Client: The target is a putative quinol monooxygenase from Vibrio, possibly a single domain of it: MTTKTVVARIYANSKHTKLVEKSLQKLSQKVLNKEPGVLEYRLHRDSEIPNLYVMIESYENEEAFQHHLNTEHLKIFQKEIEGKLEELSWRELTPV

The starting design is an antibody Fv: VH: QVQLQQPGAELVKPGASVKLSCKASGYTFTGYIFHWVKQRPGRGLEWIGRIDTTTGSTKYNEKFKSKATLTVDKPSSTAYMQLSSLTSEDSAVYYCAREPSDDLDDDLYWGQGTTLTVSS VL: QAVVTQESALTTSPGETVTLTCRSSTGAVDTYMLANWVQEKPDHLFTGLIGGDLTRVPGVPARFSGSLIGDKAALTITGAQTEDEAIYFCALEYMLTMVFGGGTKLTVL

Folding the sequences together gives this model.
Amino acid sequence: MTTKTVVARIYANSKHTKLVEKSLQKLSQKVLNKEPGVLEYRLHRDSEIPNLYVMIESYENEEAFQHHLNTEHLKIFQKEIEGKLEELSWRELTPV
Amino acid sequence: QVQLQQPGAELVKPGASVKLSCKASGYTFTGYIFHWVKQRPGRGLEWIGRIDTTTGSTKYNEKFKSKATLTVDKPSSTAYMQLSSLTSEDSAVYYCAREPSDDLDDDLYWGQGTTLTVSS
Amino acid sequence: QAVVTQESALTTSPGETVTLTCRSSTGAVDTYMLANWVQEKPDHLFTGLIGGDLTRVPGVPARFSGSLIGDKAALTITGAQTEDEAIYFCALEYMLTMVFGGGTKLTVL
Repeated sequence: MTTKTVVARIYANSKHTKLVEKSLQKLSQKVLNKEPGVLEYRLHRDSEIPNLYVMIESYENEEAFQHHLNTEHLKIFQKEIEGKLEELSWRELTPV
Repeated sequence: QVQLQQPGAELVKPGASVKLSCKASGYTFTGYIFHWVKQRPGRGLEWIGRIDTTTGSTKYNEKFKSKATLTVDKPSSTAYMQLSSLTSEDSAVYYCAREPSDDLDDDLYWGQGTTLTVSS
Repeated sequence: QAVVTQESALTTSPGETVTLTCRSSTGAVDTYMLANWVQEKPDHLFTGLIGGDLTRVPGVPARFSGSLIGDKAALTITGAQTEDEAIYFCALEYMLTMVFGGGTKLTVL
């Protein structure tokens, strides 16, 4: 049991790609270095689709994930990118 | 005004344990990470470990995992480090330093240090 | 186990720009790491200069700046002053773990 794996897709508006990327990098830095129970939090750019970013996330358990969702740095990130995305989606994955 | 108060000196005997304190004032104690750092002459700075004042979560340098125990006391706004089985190698200045646990600000504020002397 | 390496000593003159560097044995210092800079003055007086996000700690003079240059973290003092003579440590944080460099003794002549 028990790791929580998440893949998030962040499709930036073309006018705001640099800002969105910078905000995602800042978020990654805070998540990795401030949050207990984070196993992976790494930013990727899609190889084919412009302005699409993918965050690959792993947490020890549900508690670590819920802590992440309630951090102030995540709220600040959400405010920074408000209105600057075409799409934001995520999928929770179960290890095999 | 953020202040981290540490006793100036402690004198203890080999084989004993000591509990060093770091009392915080001038801000709300929870929501911060406290680091503990060892300094010996000619040896630079060694990170011992950290404790999250909100969750109690700890992380230790492997070198110090069997030596140091970090705790917090929220009512007194005090972080503690207990050092066990003291030897002369533990004689050093020990600092606490704090940073926010989930703020954009990553500023470290340092205590003045406690000089620990382990002597028979 | 990571080893963080800094210049052991640097000499500069008042008014000159000097850059101190901080390298990790595990690879490049990148945007996933926090890189802190701390000044030690006589009698073990430690003052934070640059926070892990590479911004100045409040109250620190504007001549101090933090950055990433190539594979290293850097502390730049633009227009060094005689009171800047001190030992400067970098501290690298990654995944809740912190490692200090050996410190750079800066002499201002």

Consultant: Every structure and effect I describe comes from computational prediction rather than measurement.

Client: True or false: compared with the starting design, H:D103G changes binding very little.

Consultant: False; predicted binding improves greatly. H: and L: mark the binder's heavy and light chains, each numbered sequentially, and unprefixed residues are the target's. In CDR-H3, H:Asp103 makes a backbone hydrogen bond to Lys30, whereas the glycine makes one to His73, and neighbouring H:Asp102 settles against Thr71 and Glu72. Glycine's flexibility probably lets the loop fit better, outweighing lost contacts from H:Arg50 to Asn33, H:Ser57 to Pro36 and H:Glu99 to Lys34. This mutant becomes the incumbent, the design to build on.

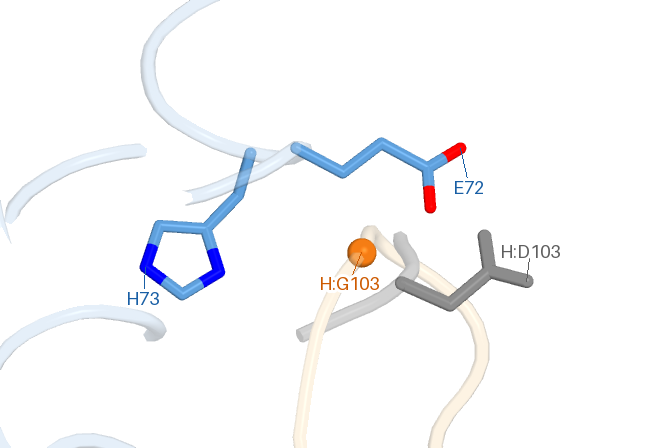
H:D103G beside Glu72 and His73, with the old side chain gray, the new one orange and target residues blue. The close-ups each come from a single predicted structure, whose polar contacts are dashed; only those that persist from model to model count as bonds in the text.

Client: I'm worried that H:S101A with H:D102E might wreck binding. Should I be?

Consultant: No, the pair is predicted to enhance it, and both swaps stay. Position H:101 only grazes Lys34 either way. The longer H:Glu102 trades hydrogen bonds to His73 for packing against it, still touching Thr71 and bonding to the backbone of the like-charged Glu72. L:Leu96 also gains contact with Pro36. The extra reach may help, but neither swap can be credited alone.

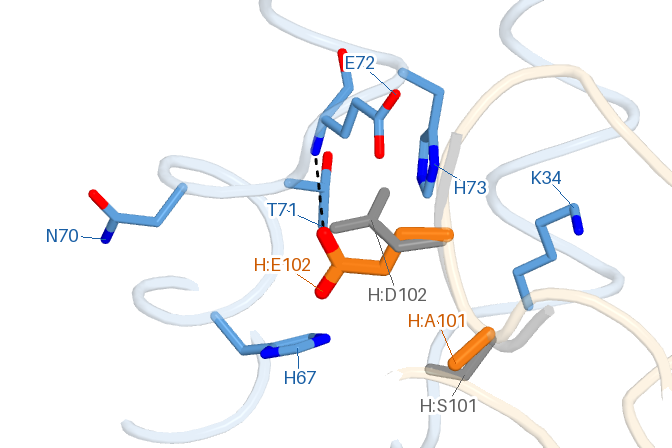
H:S101A and H:D102E with Lys34, Thr71, Glu72 and His73.

Client: Should H:R50H with H:D106G be considered a gain-of-binding mutant?

Consultant: No, it is predicted to lose a great deal of binding, and there is no reliable bound structure to inspect. In the incumbent, H:Arg50 of CDR-H2 hardly reaches Asn33, while H:Asp106 forms salt bridges with Lys30 and Lys34. Removing that acid is the likelier cause, though the swaps come together.

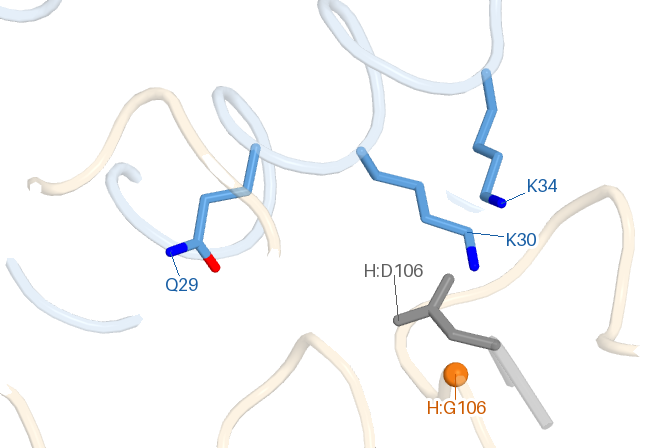
H:D106G with Gln29, Lys30 and Lys34.

Client: Weaker or stronger: the binder with H:D106W?

Consultant: Much weaker, by prediction. Tryptophan lies against Gln29, Lys30 and Lys34 but cannot balance the lysines' charge. H:Pro100 loses its backbone bond to Lys34, and H:Leu104 its hold on Lys30. Other loop residues pick up these lysines, including H:Glu99 through a salt bridge, yet that seems a poor substitute for an acid at H:106.

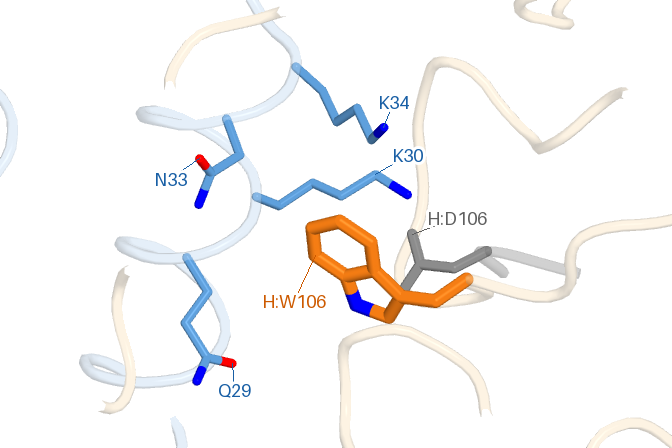
H:D106W among Gln29, Lys30, Asn33 and Lys34.

Client: Briefly: L:E93Q and binding?

Consultant: It improves predicted binding, so it joins the incumbent. This CDR-L3 residue only brushes Asn33, before and after. The change shows up in CDR-L2, where L:Asp53 gains a salt bridge with Lys30. Removing a negative charge may let the surrounding loops settle differently, an indirect effect.

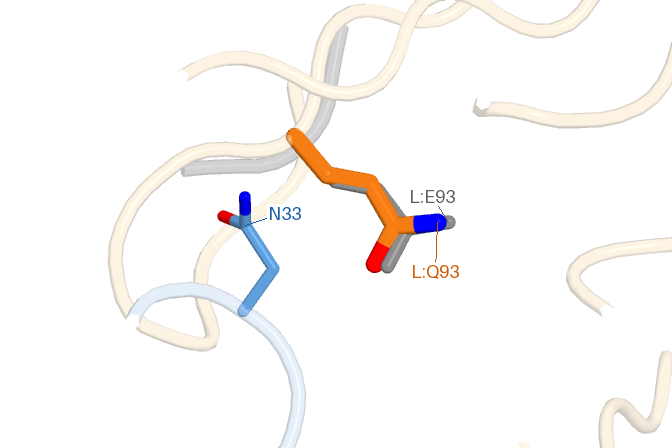
L:E93Q near Asn33.

Client: True or false: compared with the incumbent, H:G103S changes binding very little.

Consultant: False; modelled binding deteriorates sharply. Serine gives up glycine's backbone bond to His73 and scarcely meets Lys30. H:Asp105 loses its backbone bond to Lys34 and L:Asp53 its salt bridge, although H:Glu99 and H:Glu102 gain interactions. Even a small side chain seems to disturb the loop's shape.

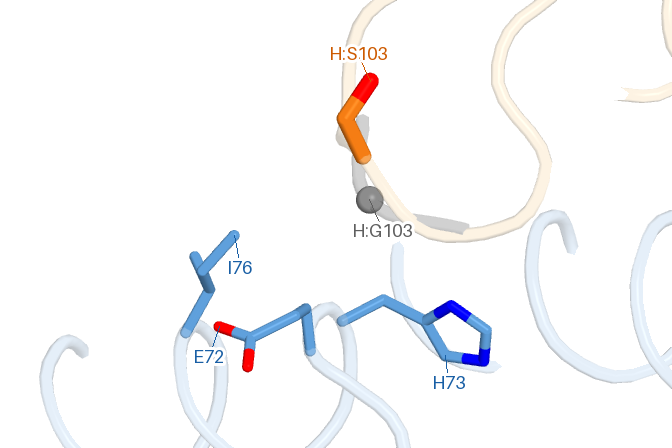
H:G103S with Glu72, His73 and Ile76.

Client: Should I worry that H:L104A might wreck binding?

Consultant: Yes, binding is predicted to worsen. H:Leu104 rests on Lys26, Lys30 and Ile76, spanning two target helices. Alanine keeps the backbone bond to Lys30 but is too short for that packing, which suggests the nonpolar bulk matters.

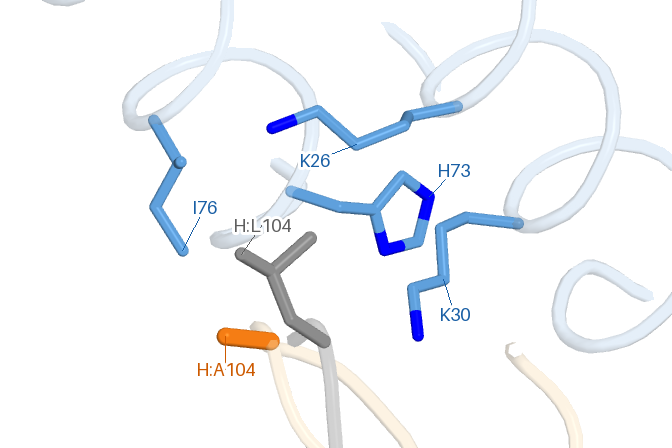
H:L104A with Lys26, Lys30, His73 and Ile76.

Client: Would H:G103H with L:M95I count as a gain-of-binding mutant?

Consultant: No, the predicted loss is large. Histidine's backbone bonds to Lys30 instead of His73, while H:Glu102 comes off His73 and H:Leu104 off Lys26. In CDR-L3, the branched isoleucine keeps methionine's Leu32 contact and backbone bond to Asn33, but misses Leu39. Either swap could hurt, and the serine result makes losing glycine a strong suspect.

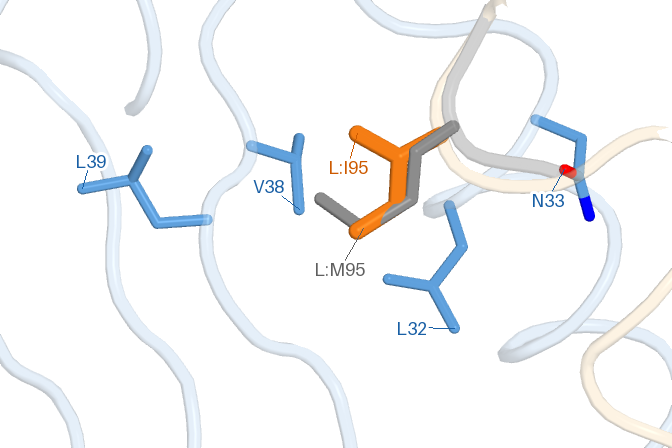
L:M95I with Leu32, Asn33, Val38 and Leu39.

Client: Weaker or stronger with H:L104Y?

Consultant: Neither; predicted binding is about the same, so leucine stays. Tyrosine covers Lys26, Lys30 and Ile76 and adds His73, and H:Gly103 gains a backbone bond to Lys34. However, the backbone bond from H:104 to Lys30 goes, as does the L:Asp53 salt bridge. Gains and losses appear to cancel at a site with room for a ring.

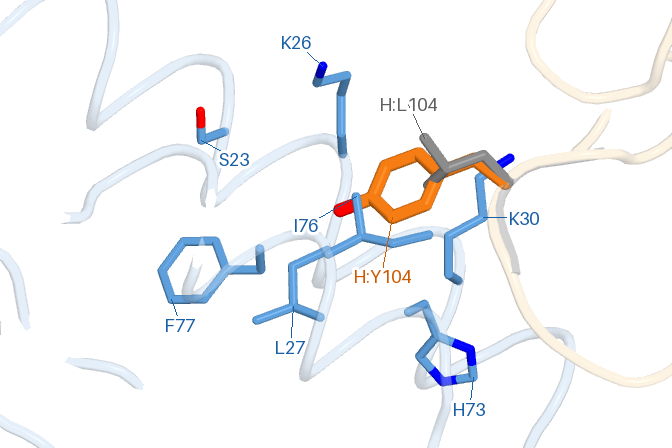
H:L104Y with Lys26, Lys30, His73 and Ile76.

Client: In brief, what does L:Y32E do to binding?

Consultant: It impairs it, according to the prediction. L:Tyr32 in CDR-L1 lies against Ser28, Leu32 and Arg42 and hydrogen-bonds to the backbone of Leu43. Glutamate keeps only the Leu32 contact and the backbone bond to Asn33. It forms no salt bridge with Arg42, so nothing appears to repay the loss of the ring and its hydroxyl.

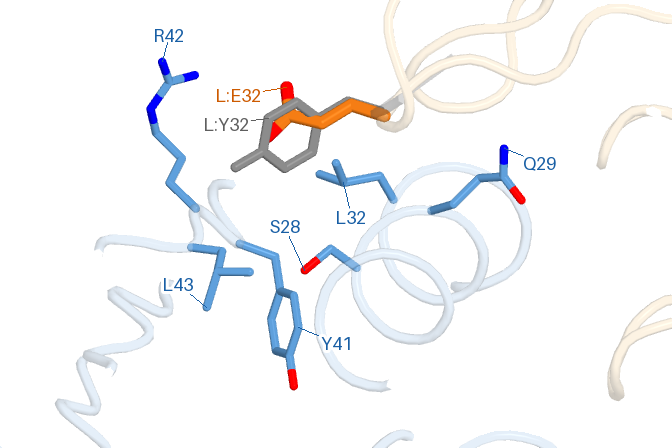
L:Y32E with Ser28, Leu32, Arg42 and Leu43.

Client: True or false: H:D105G makes very little difference to the incumbent's binding.

Consultant: False; computed binding declines. H:Asp105 bonds to Lys34 through its backbone, while glycine merely skims Lys30 and Lys34. Since the lost bond isn't a side-chain one, I infer that aspartate helps hold the loop in position and glycine leaves it too loose.

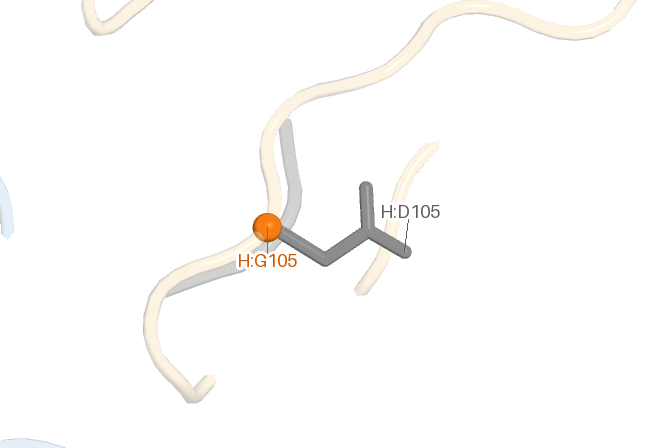
Close-up of H:D105G.

Client: I'm concerned that L:T31S could spoil binding. Should I be?

Consultant: No, it is predicted to leave binding much as it is. Both residues make the same backbone hydrogen bond from CDR-L1 to Gln29, so threonine's methyl group seems dispensable. With nothing gained, the incumbent keeps threonine.

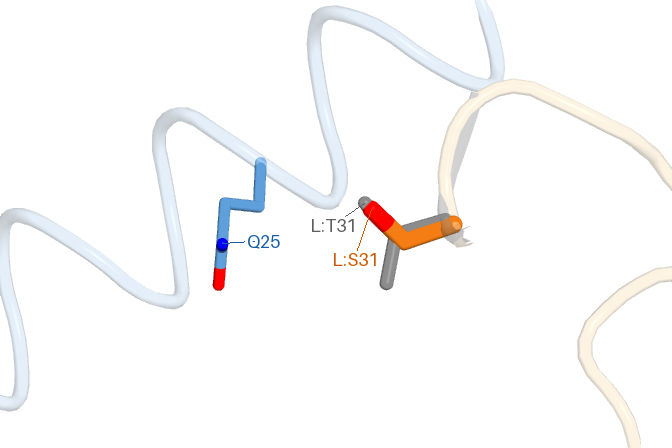
L:T31S near Gln25.

Client: Is H:G103D, restoring the original residue, a gain-of-binding swap?

Consultant: No, predicted binding falls steeply. Aspartate lacks glycine's bond to His73 and hardly touches Lys30. The original H:Arg50 and H:Glu99 interactions return, but H:Leu104 stops packing on Lys30 and H:Asp105 lets go of Lys34. As serine also does badly, the trouble is probably having any side chain, more than the charge.

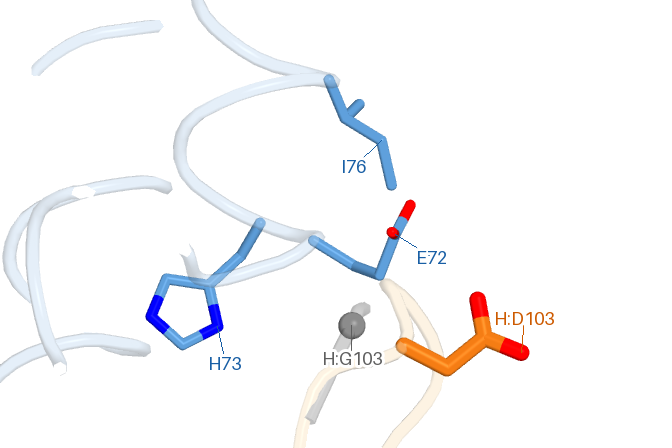
H:G103D with Glu72, His73 and Ile76.

Client: Weaker or stronger: the mutant with L:Y32W?

Consultant: Far weaker in the prediction. Like glutamate, tryptophan keeps Leu32 and Asn33 but loses Ser28, Arg42 and the bond to Leu43. The L:Asp53 salt bridge also disappears. Aromatic character alone seems insufficient; the site apparently suits tyrosine's particular shape and hydroxyl.

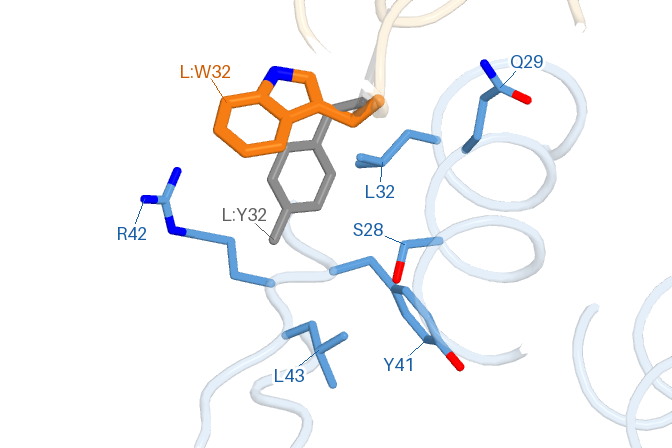
L:Y32W with Ser28, Leu32, Arg42 and Leu43.

Client: Briefly: L:L34K with L:Q93L, and binding?

Consultant: Heavily impaired, as modelled. Lysine at L:34 in CDR-L1 still sits against Gln29 and Asn33, as leucine does, but brings a positive charge close to the target's Lys34. Position L:93 stays at the fringe of Asn33. L:Gly52 gains a backbone bond to Gln29, while L:Asp53 loses Lys30. Repulsion is plausible, though the second swap may contribute.

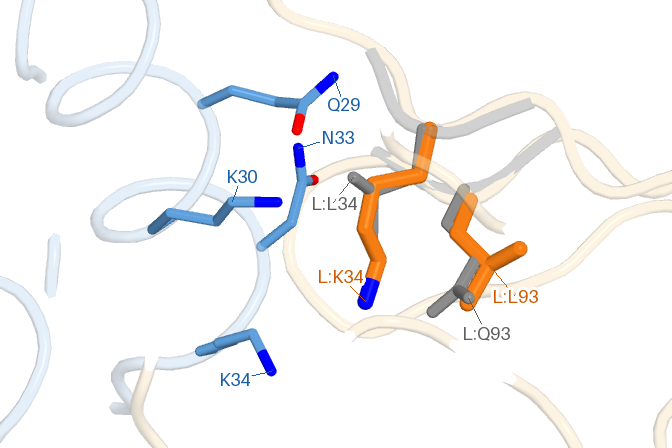
L:L34K and L:Q93L with Gln29, Lys30, Asn33 and Lys34.

Client: True or false: next to the incumbent, L:L34W hardly alters binding.

Consultant: False; predicted binding drops markedly. Tryptophan hydrogen-bonds to Gln29 and packs against it and Lys30, but leaves Asn33. Meanwhile H:Asp106 loses its salt bridge with Lys34, L:Asp53 its bridge with Lys30, and L:Met33 its backbone bond to Gln29. The large ring probably crowds its neighbours out of place.

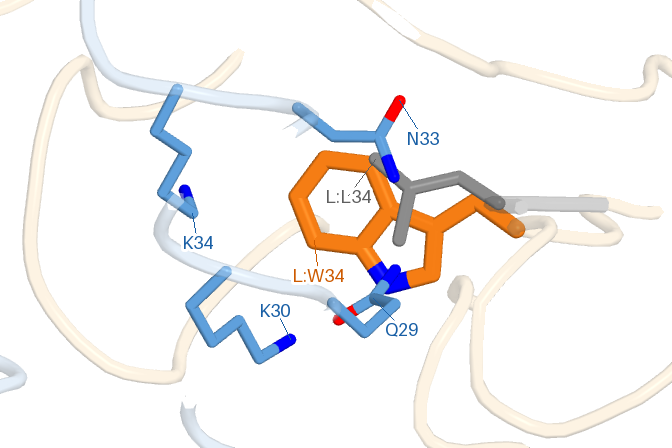
L:L34W with Gln29, Lys30, Asn33 and Lys34.

Client: Might L:D53H wreck binding?

Consultant: Yes, binding is expected to be much worse. The salt bridge with Lys30 gives way to a glancing contact with Gln29, and L:Thr31 loses its backbone bond to Gln29. H:Glu99 pairs with Lys34 without rescuing the mutant. An acid seems to suit this spot, though H:L104Y loses the same bridge at no net cost, so the bridge may not be the whole explanation.

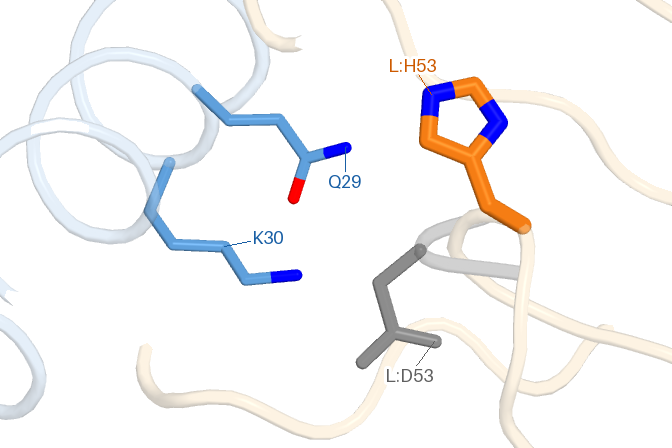
L:D53H with Gln29 and Lys30.

Client: Should H:E102Y with L:D53N be considered a gain-of-binding mutant?

Consultant: No, it suffers a large predicted loss, and its placement on the target is too uncertain to describe. Asparagine removes the charge that pairs with Lys30, and tyrosine replaces the glutamate fitted against Thr71, Glu72 and His73. Their separate effects are unknown.

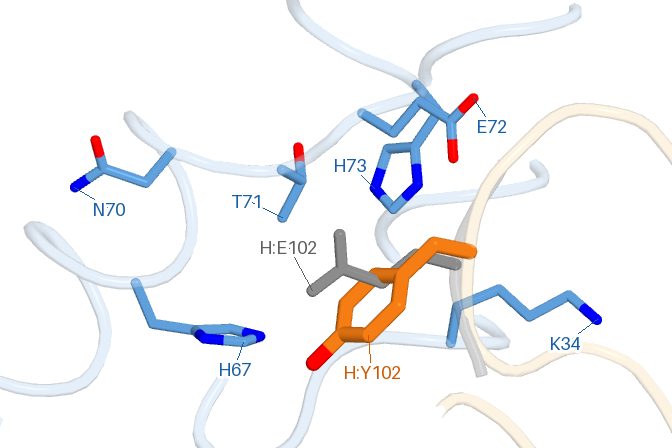
H:E102Y with Lys34, Thr71, Glu72 and His73.

Client: Which design comes out best, and what does this target want?

Consultant: The best carries H:S101A, H:D102E, H:D103G and L:E93Q, with a confidently modelled interface and far better predicted binding than the start. Its sequence is: VH: QVQLQQPGAELVKPGASVKLSCKASGYTFTGYIFHWVKQRPGRGLEWIGRIDTTTGSTKYNEKFKSKATLTVDKPSSTAYMQLSSLTSEDSAVYYCAREPAEGLDDDLYWGQGTTLTVSS VL: QAVVTQESALTTSPGETVTLTCRSSTGAVDTYMLANWVQEKPDHLFTGLIGGDLTRVPGVPARFSGSLIGDKAALTITGAQTEDEAIYFCALQYMLTMVFGGGTKLTVL

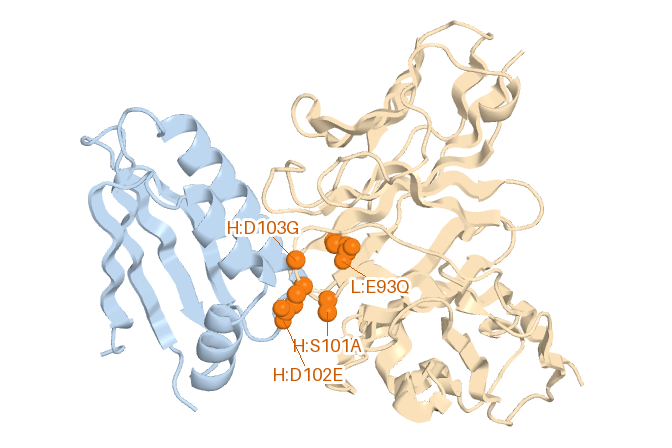
The whole final complex, with the target pale blue, the binder pale orange and side chains that differ from the start as orange spheres.

Consultant: The predictions favor a binder that grips the target helix bearing Gln29, Lys30, Asn33 and Lys34, with acids at H:106 and L:53 to meet its lysines. In CDR-H3 they favor glycine at H:103, leucine or tyrosine at H:104 to reach Ile76, and aspartate over glycine at H:105. Glutamate at H:102 is favored together with alanine at H:101.

On the light chain, they favor tyrosine at L:32, leucine at L:34 and glutamine over glutamate at L:93, with either threonine or serine at L:31. L:Met95 and L:Leu96 supply nonpolar packing from Leu32 to Leu39, though neither is swapped alone.

They argue against a side chain at H:103, shrinking H:104, removing the acids that face the lysines, and tryptophan at H:106, L:32 or L:34. A positive charge near the target's Lys34 is also suspect. Nor is every new salt bridge worth having: the one between H:Glu99 and Lys34 keeps appearing in mutants predicted to bind worse.